# Substitutions in a nanobody against an Icd-like protein

The target was the host cell division inhibitor Icd-like protein of Enterobacteriaceae.

Target sequence: MYKTNSIWEQRKPGVNQKSFLVVGYAVNKRGLTKHAETTVTAADQKEAITRAAADLRWQGLTYFKALKVFEV

Starting nanobody, numbered sequentially along its chain: EVQLVESGGGVVQPGGSLRLSCAASGFTFSDHTLYWYRQAAGIERELIASITREGYTKYVDSVKGRFTISRDNSENTMYLQMNSLRAEDTGLYYCAAVRVPEEGFELTRYWGQGTLVTVSS

Predicted starting complex, target first:
């Protein structure tokens, strides 16, 4: 099963995609709990939280706990 | 008397460059996540780049590698460096500033009025 160009189609403007600022806290590389936030695109808040956690983990922030989600 | 004022828009040929500025006043600039949006005729406004208070940047795929968002908190100014411009980059470019207090749950959002970028041969 190939997913050629599926990322582009999911990101088309005005088609079931919104921008969200997801705010919460996560653990940094030094093991300290810090305020964390990121902006992601997603269809709804549940997907936004999932994408935010993945994005922050790529930045080295783990165990993200979302507190608030805002459409931006 | 909060203000965000975009400048630097203009007419440029494909492959050209422009640098947009967003000058802020009336609020604590360093406490805000900053965004660039653009809007082409007939479509909804699109978020294209963001920069956090800590300096982390994100871009939509269509501008990655060509556009660079930056901020200078000492000048209360955000920038968008746009290189390798294409006809599809034509549109009205807006800046926005967003704050969510750590102890509160209300989002504060301010908008600029936009600066026009036209890429045509």
């Amino acid at each position: 099963m190939y997913k050629t160009n599926s990322i582009w189609e999911q990101r088309k403007p005005g088609v079931n995609q919104k921008s969200f600022l997801v705010v919460g806290y996560a653990v940094n590389k030094r093991g300290l709990t810090k305020h964390a936030e990121t902006t992601v695109t997603a269809a709804d808040q549940k997907e936004a939280i999932t994408r935010a956690a993945a994005d922050l983990r790529w930045q080295g922030l783990t165990y993200f706990k979302a507190l608030k989600v805002f459409e931006v | 008397e909060v203000q965000l004022v975009e400048s630097g828009g203009g007419v440029v040929q494909p492959g050209g460059s422009l640098r947009l500025s967003c000058a802020a006043s009336g609020f604590t600039f360093s406490d805000h996540t900053l965004y660039w949006y653009r809007q082409a005729a007939g479509i909804e406004r699109e978020l294209i780049a963001s920069i956090t208070r800590e300096g982390y940047t994100k871009y939509v795929d269509s501008v990655k590698g060509r556009f660079t968002i930056s901020r200078d908190n000492s000048e209360n100014t955000m920038y968008l460096q746009m290189n390798s411009l294409r006809a599809e980059d034509t549109g009205l470019y807006y800046c926005a500033a967003v704050r969510v207090p750590e102890e509160g749950f209300e989002l504060t959002r301010y908008w600029g009025q936009g600066t026009l970028v036209t890429v045509s041969s």

All structures and binding effects described here were computed, not measured.

## P101D

The predicted effect of P101D on binding was negligible, and the starting nanobody remained the current lead. Neither proline nor aspartate at this CDR3 position made lasting contact with the target, which may explain why such different side chains were interchangeable.

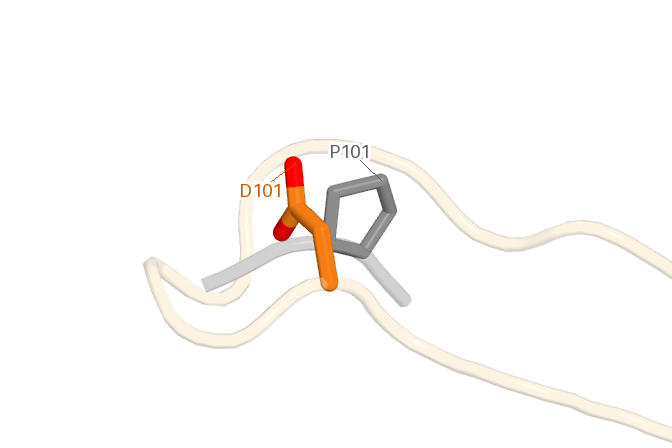
P101D, with the old side chain gray, the new one orange, and no target residue (blue elsewhere) near enough to draw. Only one of the repeated predictions is pictured each time, with dashes for its possible hydrogen bonds; the description keeps to bonds found in a majority of the models.

## R109I

Relative to the current lead, R109I left predicted affinity about level and was not kept. The CDR3 arginine had hydrogen-bonded to the backbone of target E71, which an isoleucine side chain cannot do. The nanobody shifted, and its R53 gained a salt bridge to target E37, possibly offsetting the loss.

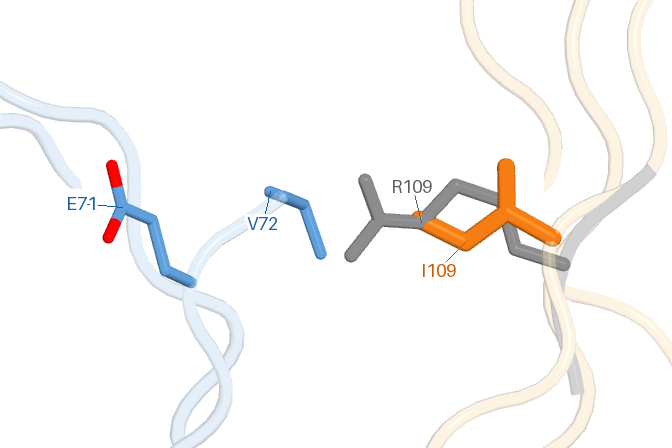
R109I beside target E71 and V72.

## Y35S

For binding, Y35S was predicted to be severely detrimental. The CDR1 tyrosine had hydrogen-bonded to target T39 and rested against both T39 and V72. With serine, no reliable binding arrangement emerged. Serine retains a hydroxyl, but probably lacked the reach and bulk to replace the ring.

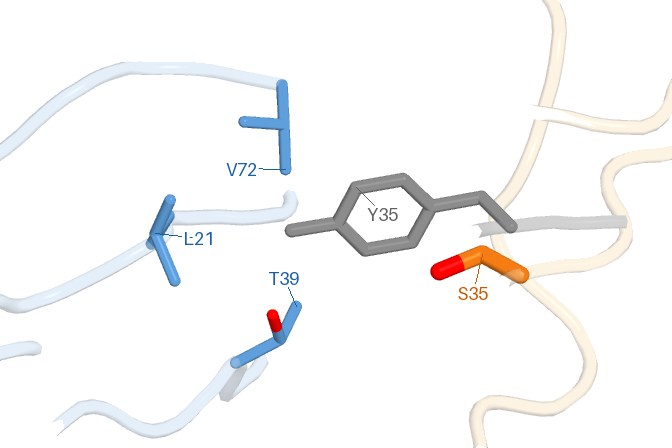
Y35S with target L21, T39 and V72.

## G104T

The G104T candidate was predicted to bind more strongly than the current lead and replaced it. Neither residue at this CDR3 position engaged the target consistently, so contacts did not explain the gain. Threonine allows fewer backbone conformations than glycine and may have steadied the loop.

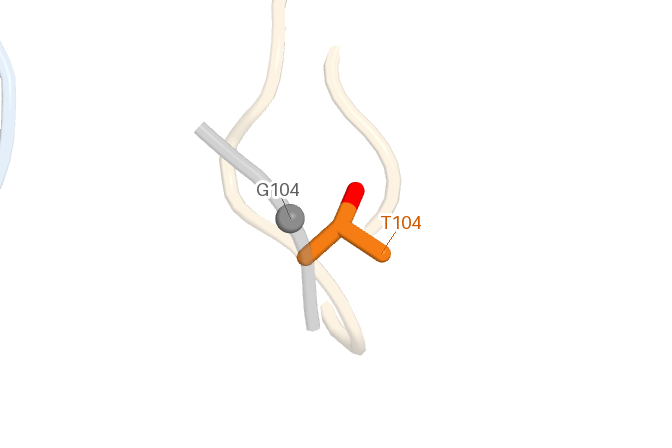
G104T, with no target residue close enough to show.

## Y56D

With Y56D, modelled binding became tighter, and the substitution was carried forward. It exchanged an aromatic ring in CDR2 for a small acidic group. Neither held a persistent contact with the target, leaving the cause of the improvement unclear.

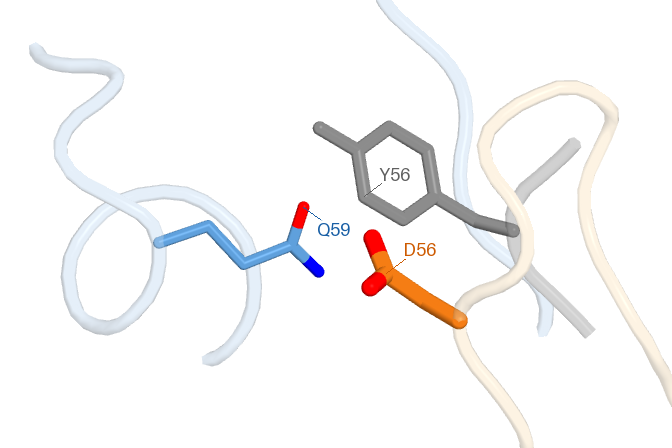
Y56D near target Q59.

## T57V and V98R

Introduced together, T57V and V98R badly compromised predicted affinity. In the current lead, T57 in CDR2 had only grazed target Y2, and V98 in CDR3 had only grazed target L21. The candidate could not be placed reliably on the target. A long, charged arginine may have fitted poorly beside the leucine, but neither substitution was tested alone.

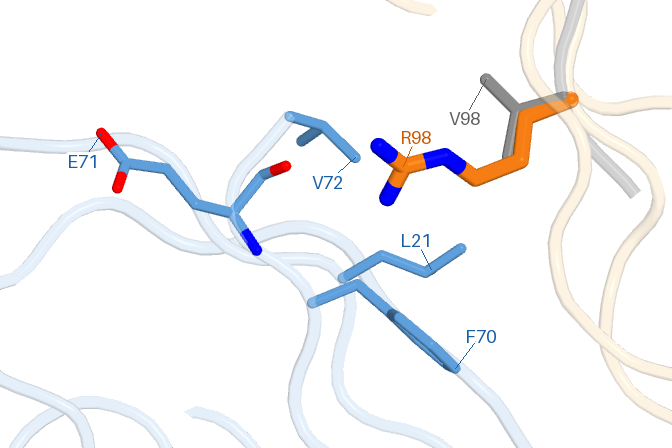
V98R laid onto the earlier design's pose, with target L21, F70, E71 and V72.

## Y35L and L107I

The computed effect of Y35L with L107I was strongly unfavorable. In CDR3, I107 lay against target F70 as leucine had, whereas binder L35 lost the tyrosine's hold on target T39 and merely brushed V72.

The nanobody moved: its S50 took up hydrogen bonding and packing with target T39, its K58 lost a bond to that residue's backbone, and its D56 approached the like-charged target D55. Losing the tyrosine was a plausible cause, although the pair left this unproven.

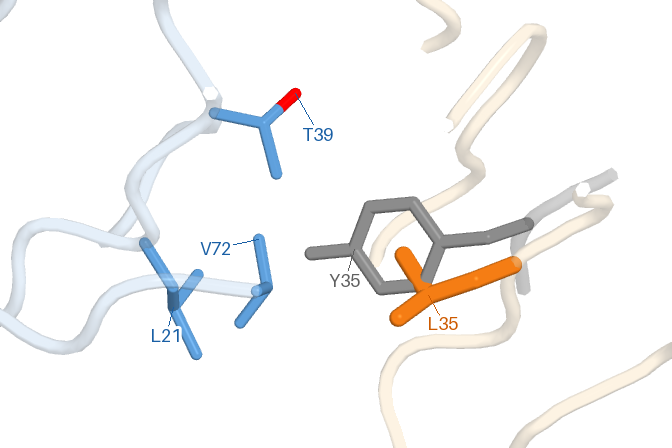
Y35L with target L21, T39 and V72.

## S50L

With the current lead as baseline, S50L left predicted affinity essentially unchanged and was not adopted. Leucine turned this CDR2 position's slight touch on target T39 into fuller packing, but binder T33 lost its hydrogen bond to target E37. The changes may have cancelled.

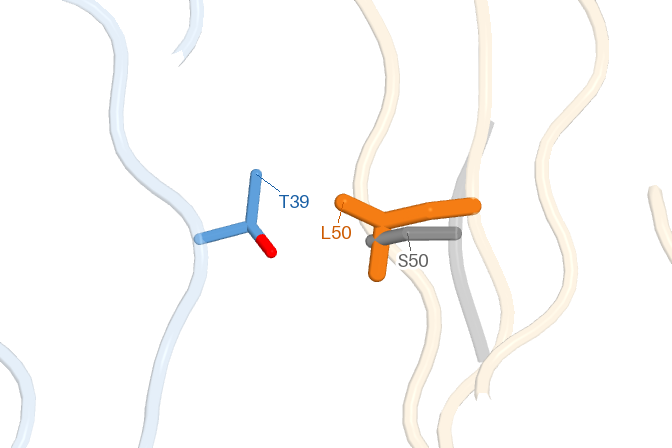
S50L beside target T39.

## V98T and R109K

As far as predicted binding went, V98T with R109K was highly detrimental. Both lay in CDR3, where V98 had lightly touched target L21 and R109 had bonded to the backbone of target E71. No dependable complex was obtained. The earlier tolerance of R109I cast suspicion on a polar residue at position 98, without isolating it.

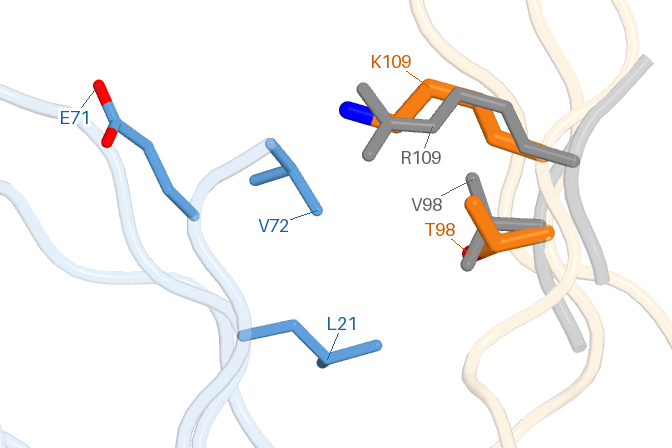
R109K and V98T laid onto the earlier design's pose, with target L21, E71 and V72.

## T52S and P101D

The candidate combining T52S and P101D was expected to bind more strongly and became the current lead. Neither the CDR2 nor the CDR3 position held a steady target contact before or after. Elsewhere, binder framework residue L47 settled against target V72, and binder K58 against target T39, suggesting an indirect benefit. P101D had been neutral in an earlier background, but T52S was never tried alone, so the credit belonged to the pair.

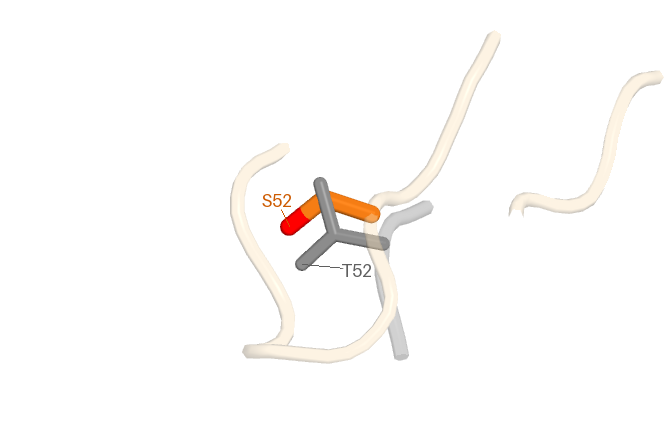
T52S, with no target residue near enough to draw.

## K58T

In the case of K58T, modelled binding loosened. The CDR2 lysine had hydrogen-bonded to target T38 and the T39 backbone, lain against T39, and formed a salt bridge with D55. Threonine, short and uncharged, scarcely reached target T39. New packing of binder D56 against target Q59 and binder K64 against target Y2 apparently did not compensate.

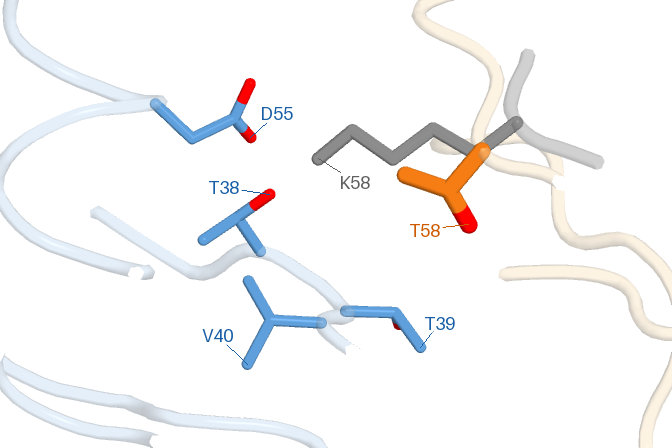
K58T with target T38, T39, V40 and D55.

## Y35P and D56R

Once Y35P and D56R were introduced, predicted affinity fell steeply. Binder R56 replaced a like-charge encounter with target D55 by a salt bridge, and both hydrogen-bonded to and leaned on target Q59. Binder P35, however, kept none of the tyrosine's contacts with target T39 and V72. That loss, perhaps with backbone strain from proline, may have outweighed any benefit from the charge reversal.

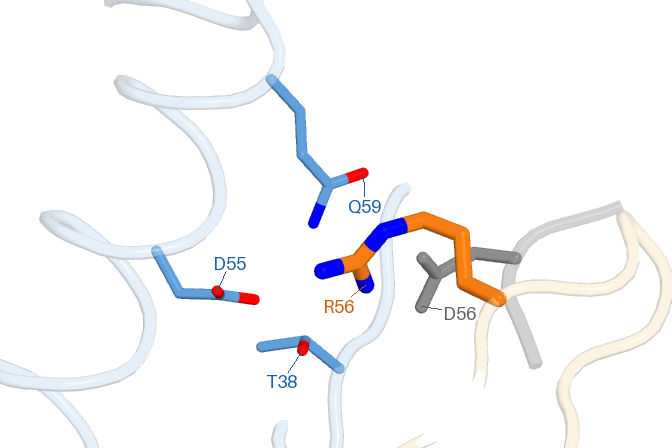
D56R with target T38, D55 and Q59.

## F105L

F105L had no appreciable predicted effect on binding, and phenylalanine was retained. Its CDR3 ring had covered target V23, Y25, L67 and K68. Leucine reached only L67 and K68, but its backbone hydrogen-bonded to the latter, and binder R53 gained a salt bridge with target E37. These polar contacts may have balanced the smaller hydrophobic footprint.

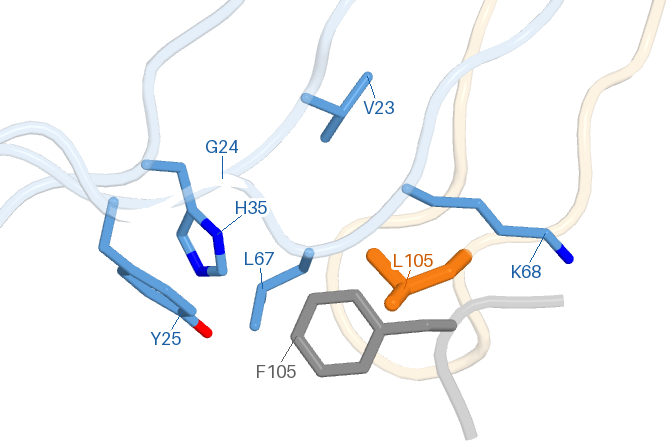
F105L among target V23, Y25, L67 and K68.

## Y35N

Compared with the current lead, Y35N lowered computed affinity. Asparagine maintained no contact with target T39 or V72, and binder K58 also stopped packing against target T39. Hydrogen-bonding capacity seemed insufficient here without the tyrosine's length and flat surface.

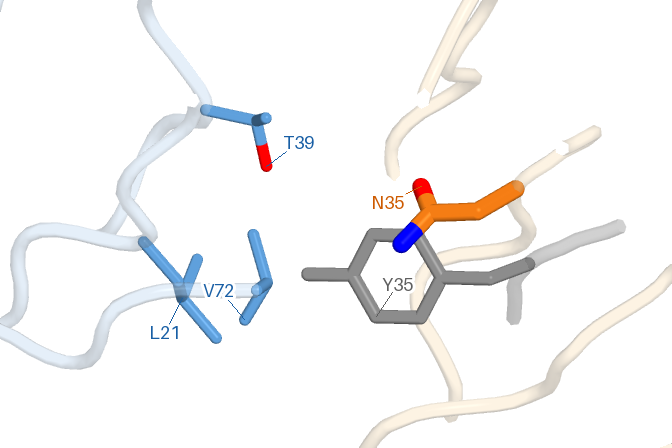
Y35N with target L21, T39 and V72.

## R53H and K58Q

For target binding, the CDR2 pair R53H and K58Q was predicted to be very harmful. R53 had only skimmed target H35 and E37, and histidine skimmed E37 alone. Binder Q58 kept the bond to the target T39 backbone and met target S6, but lost the D55 salt bridge, the T38 hydrogen bond and the T39 packing. The nanobody shifted, and its L47 left target V72. The result was consistent with K58T, although removing both positive side chains together obscured their separate roles.

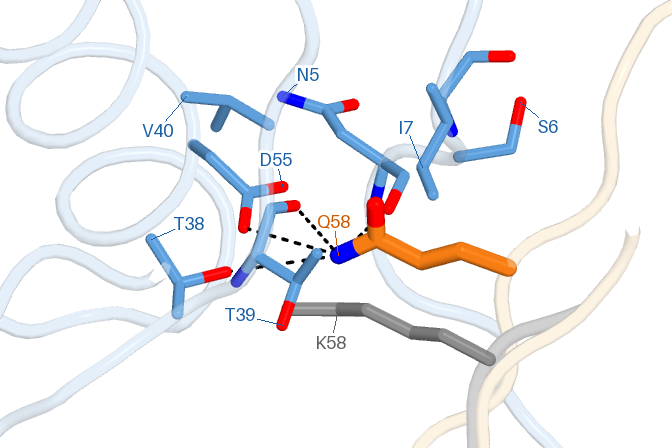
K58Q with target S6, T38, T39 and D55.

## Y35F

The Y35F candidate was predicted to bind less strongly than the current lead. Phenylalanine still lay against target V72 but lost both the hydrogen bond and the packing with target T39. Because only the hydroxyl had been removed, this was the clearest indication that the ring alone was not enough.

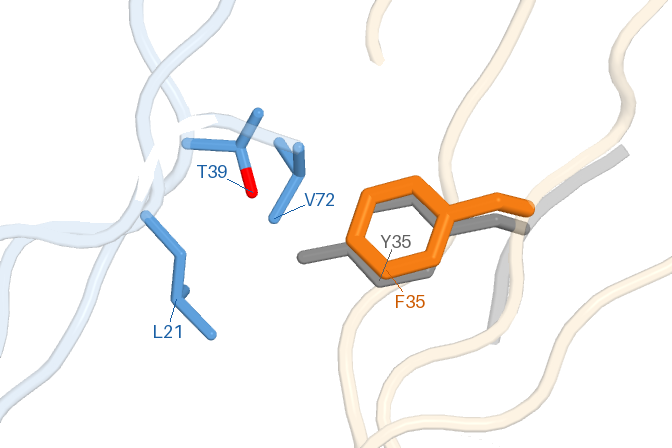
Y35F with target L21, T39 and V72.

## V100W

With V100W, modelled binding became far looser. The CDR3 valine had nestled against target V23 and F70. Tryptophan kept those partners and added target K68, but the nanobody moved, separating its F105 from target V23 and Y25 and its L47 from target V72. The large ring probably displaced more useful packing than it supplied.

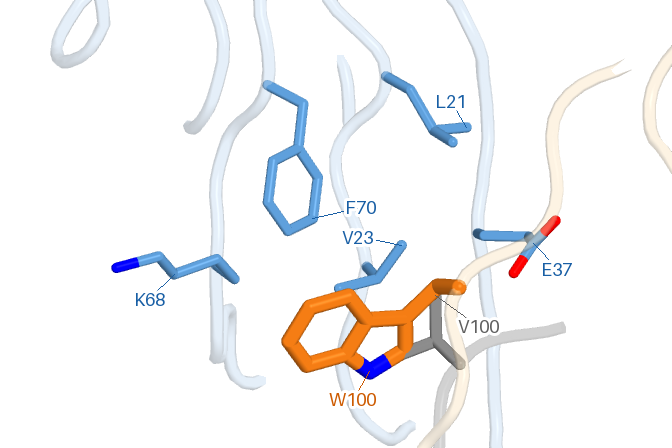
V100W among target V23, K68 and F70.

## S50W

Placed in the nanobody, S50W roughly conserved predicted affinity and was not kept. Serine by then rested against target T39; tryptophan packed against T39 and T41 and hydrogen-bonded to the T39 backbone. In exchange, binder T33 lost its bond to target E37, while binder L47 and K58 lost packing with target V72 and T39, respectively. As with leucine, local gains seemed to be offset elsewhere.

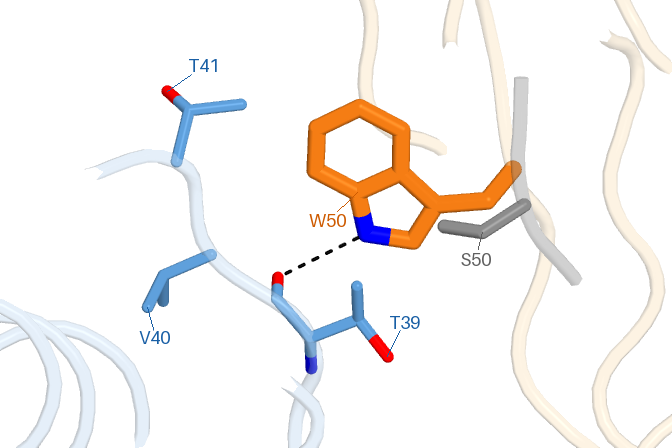
S50W beside target T39, V40 and T41.

## The design with T52S, Y56D, P101D and G104T

The best design carried these four substitutions and was predicted, in a confidently modelled complex, to bind far better than the starting nanobody.

Final sequence: EVQLVESGGGVVQPGGSLRLSCAASGFTFSDHTLYWYRQAAGIERELIASISREGDTKYVDSVKGRFTISRDNSENTMYLQMNSLRAEDTGLYYCAAVRVDEETFELTRYWGQGTLVTVSS

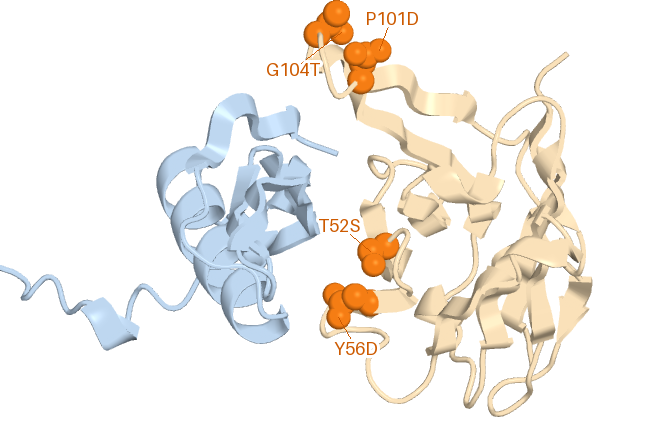
The final complex, with the target pale blue, the nanobody pale orange, and side chains that differ from the start as orange spheres.

## What the predictions favored

The predictions favored tyrosine at binder position 35, with its ring against target T39 and V72 and its hydroxyl bonded to T39; every candidate lacking it fared worse. At position 58 they favored a long, positive lysine that reached target T38, T39 and D55. In CDR3, compact V100 and hydrophobic F105 and L107 covered the target surface around V23, Y25, L67, K68 and F70, with leucine also acceptable at 105.

The predicted gains came from positions without steady target contacts when they were changed: threonine at 104, aspartate at 56 despite its eventual proximity to target D55, and serine at 52 together with aspartate at 101. Extra bulk at 50 brought no net benefit. The changes to avoid were replacing Y35 or K58, putting a large ring at 100 and, less certainly, making position 98 polar or charged.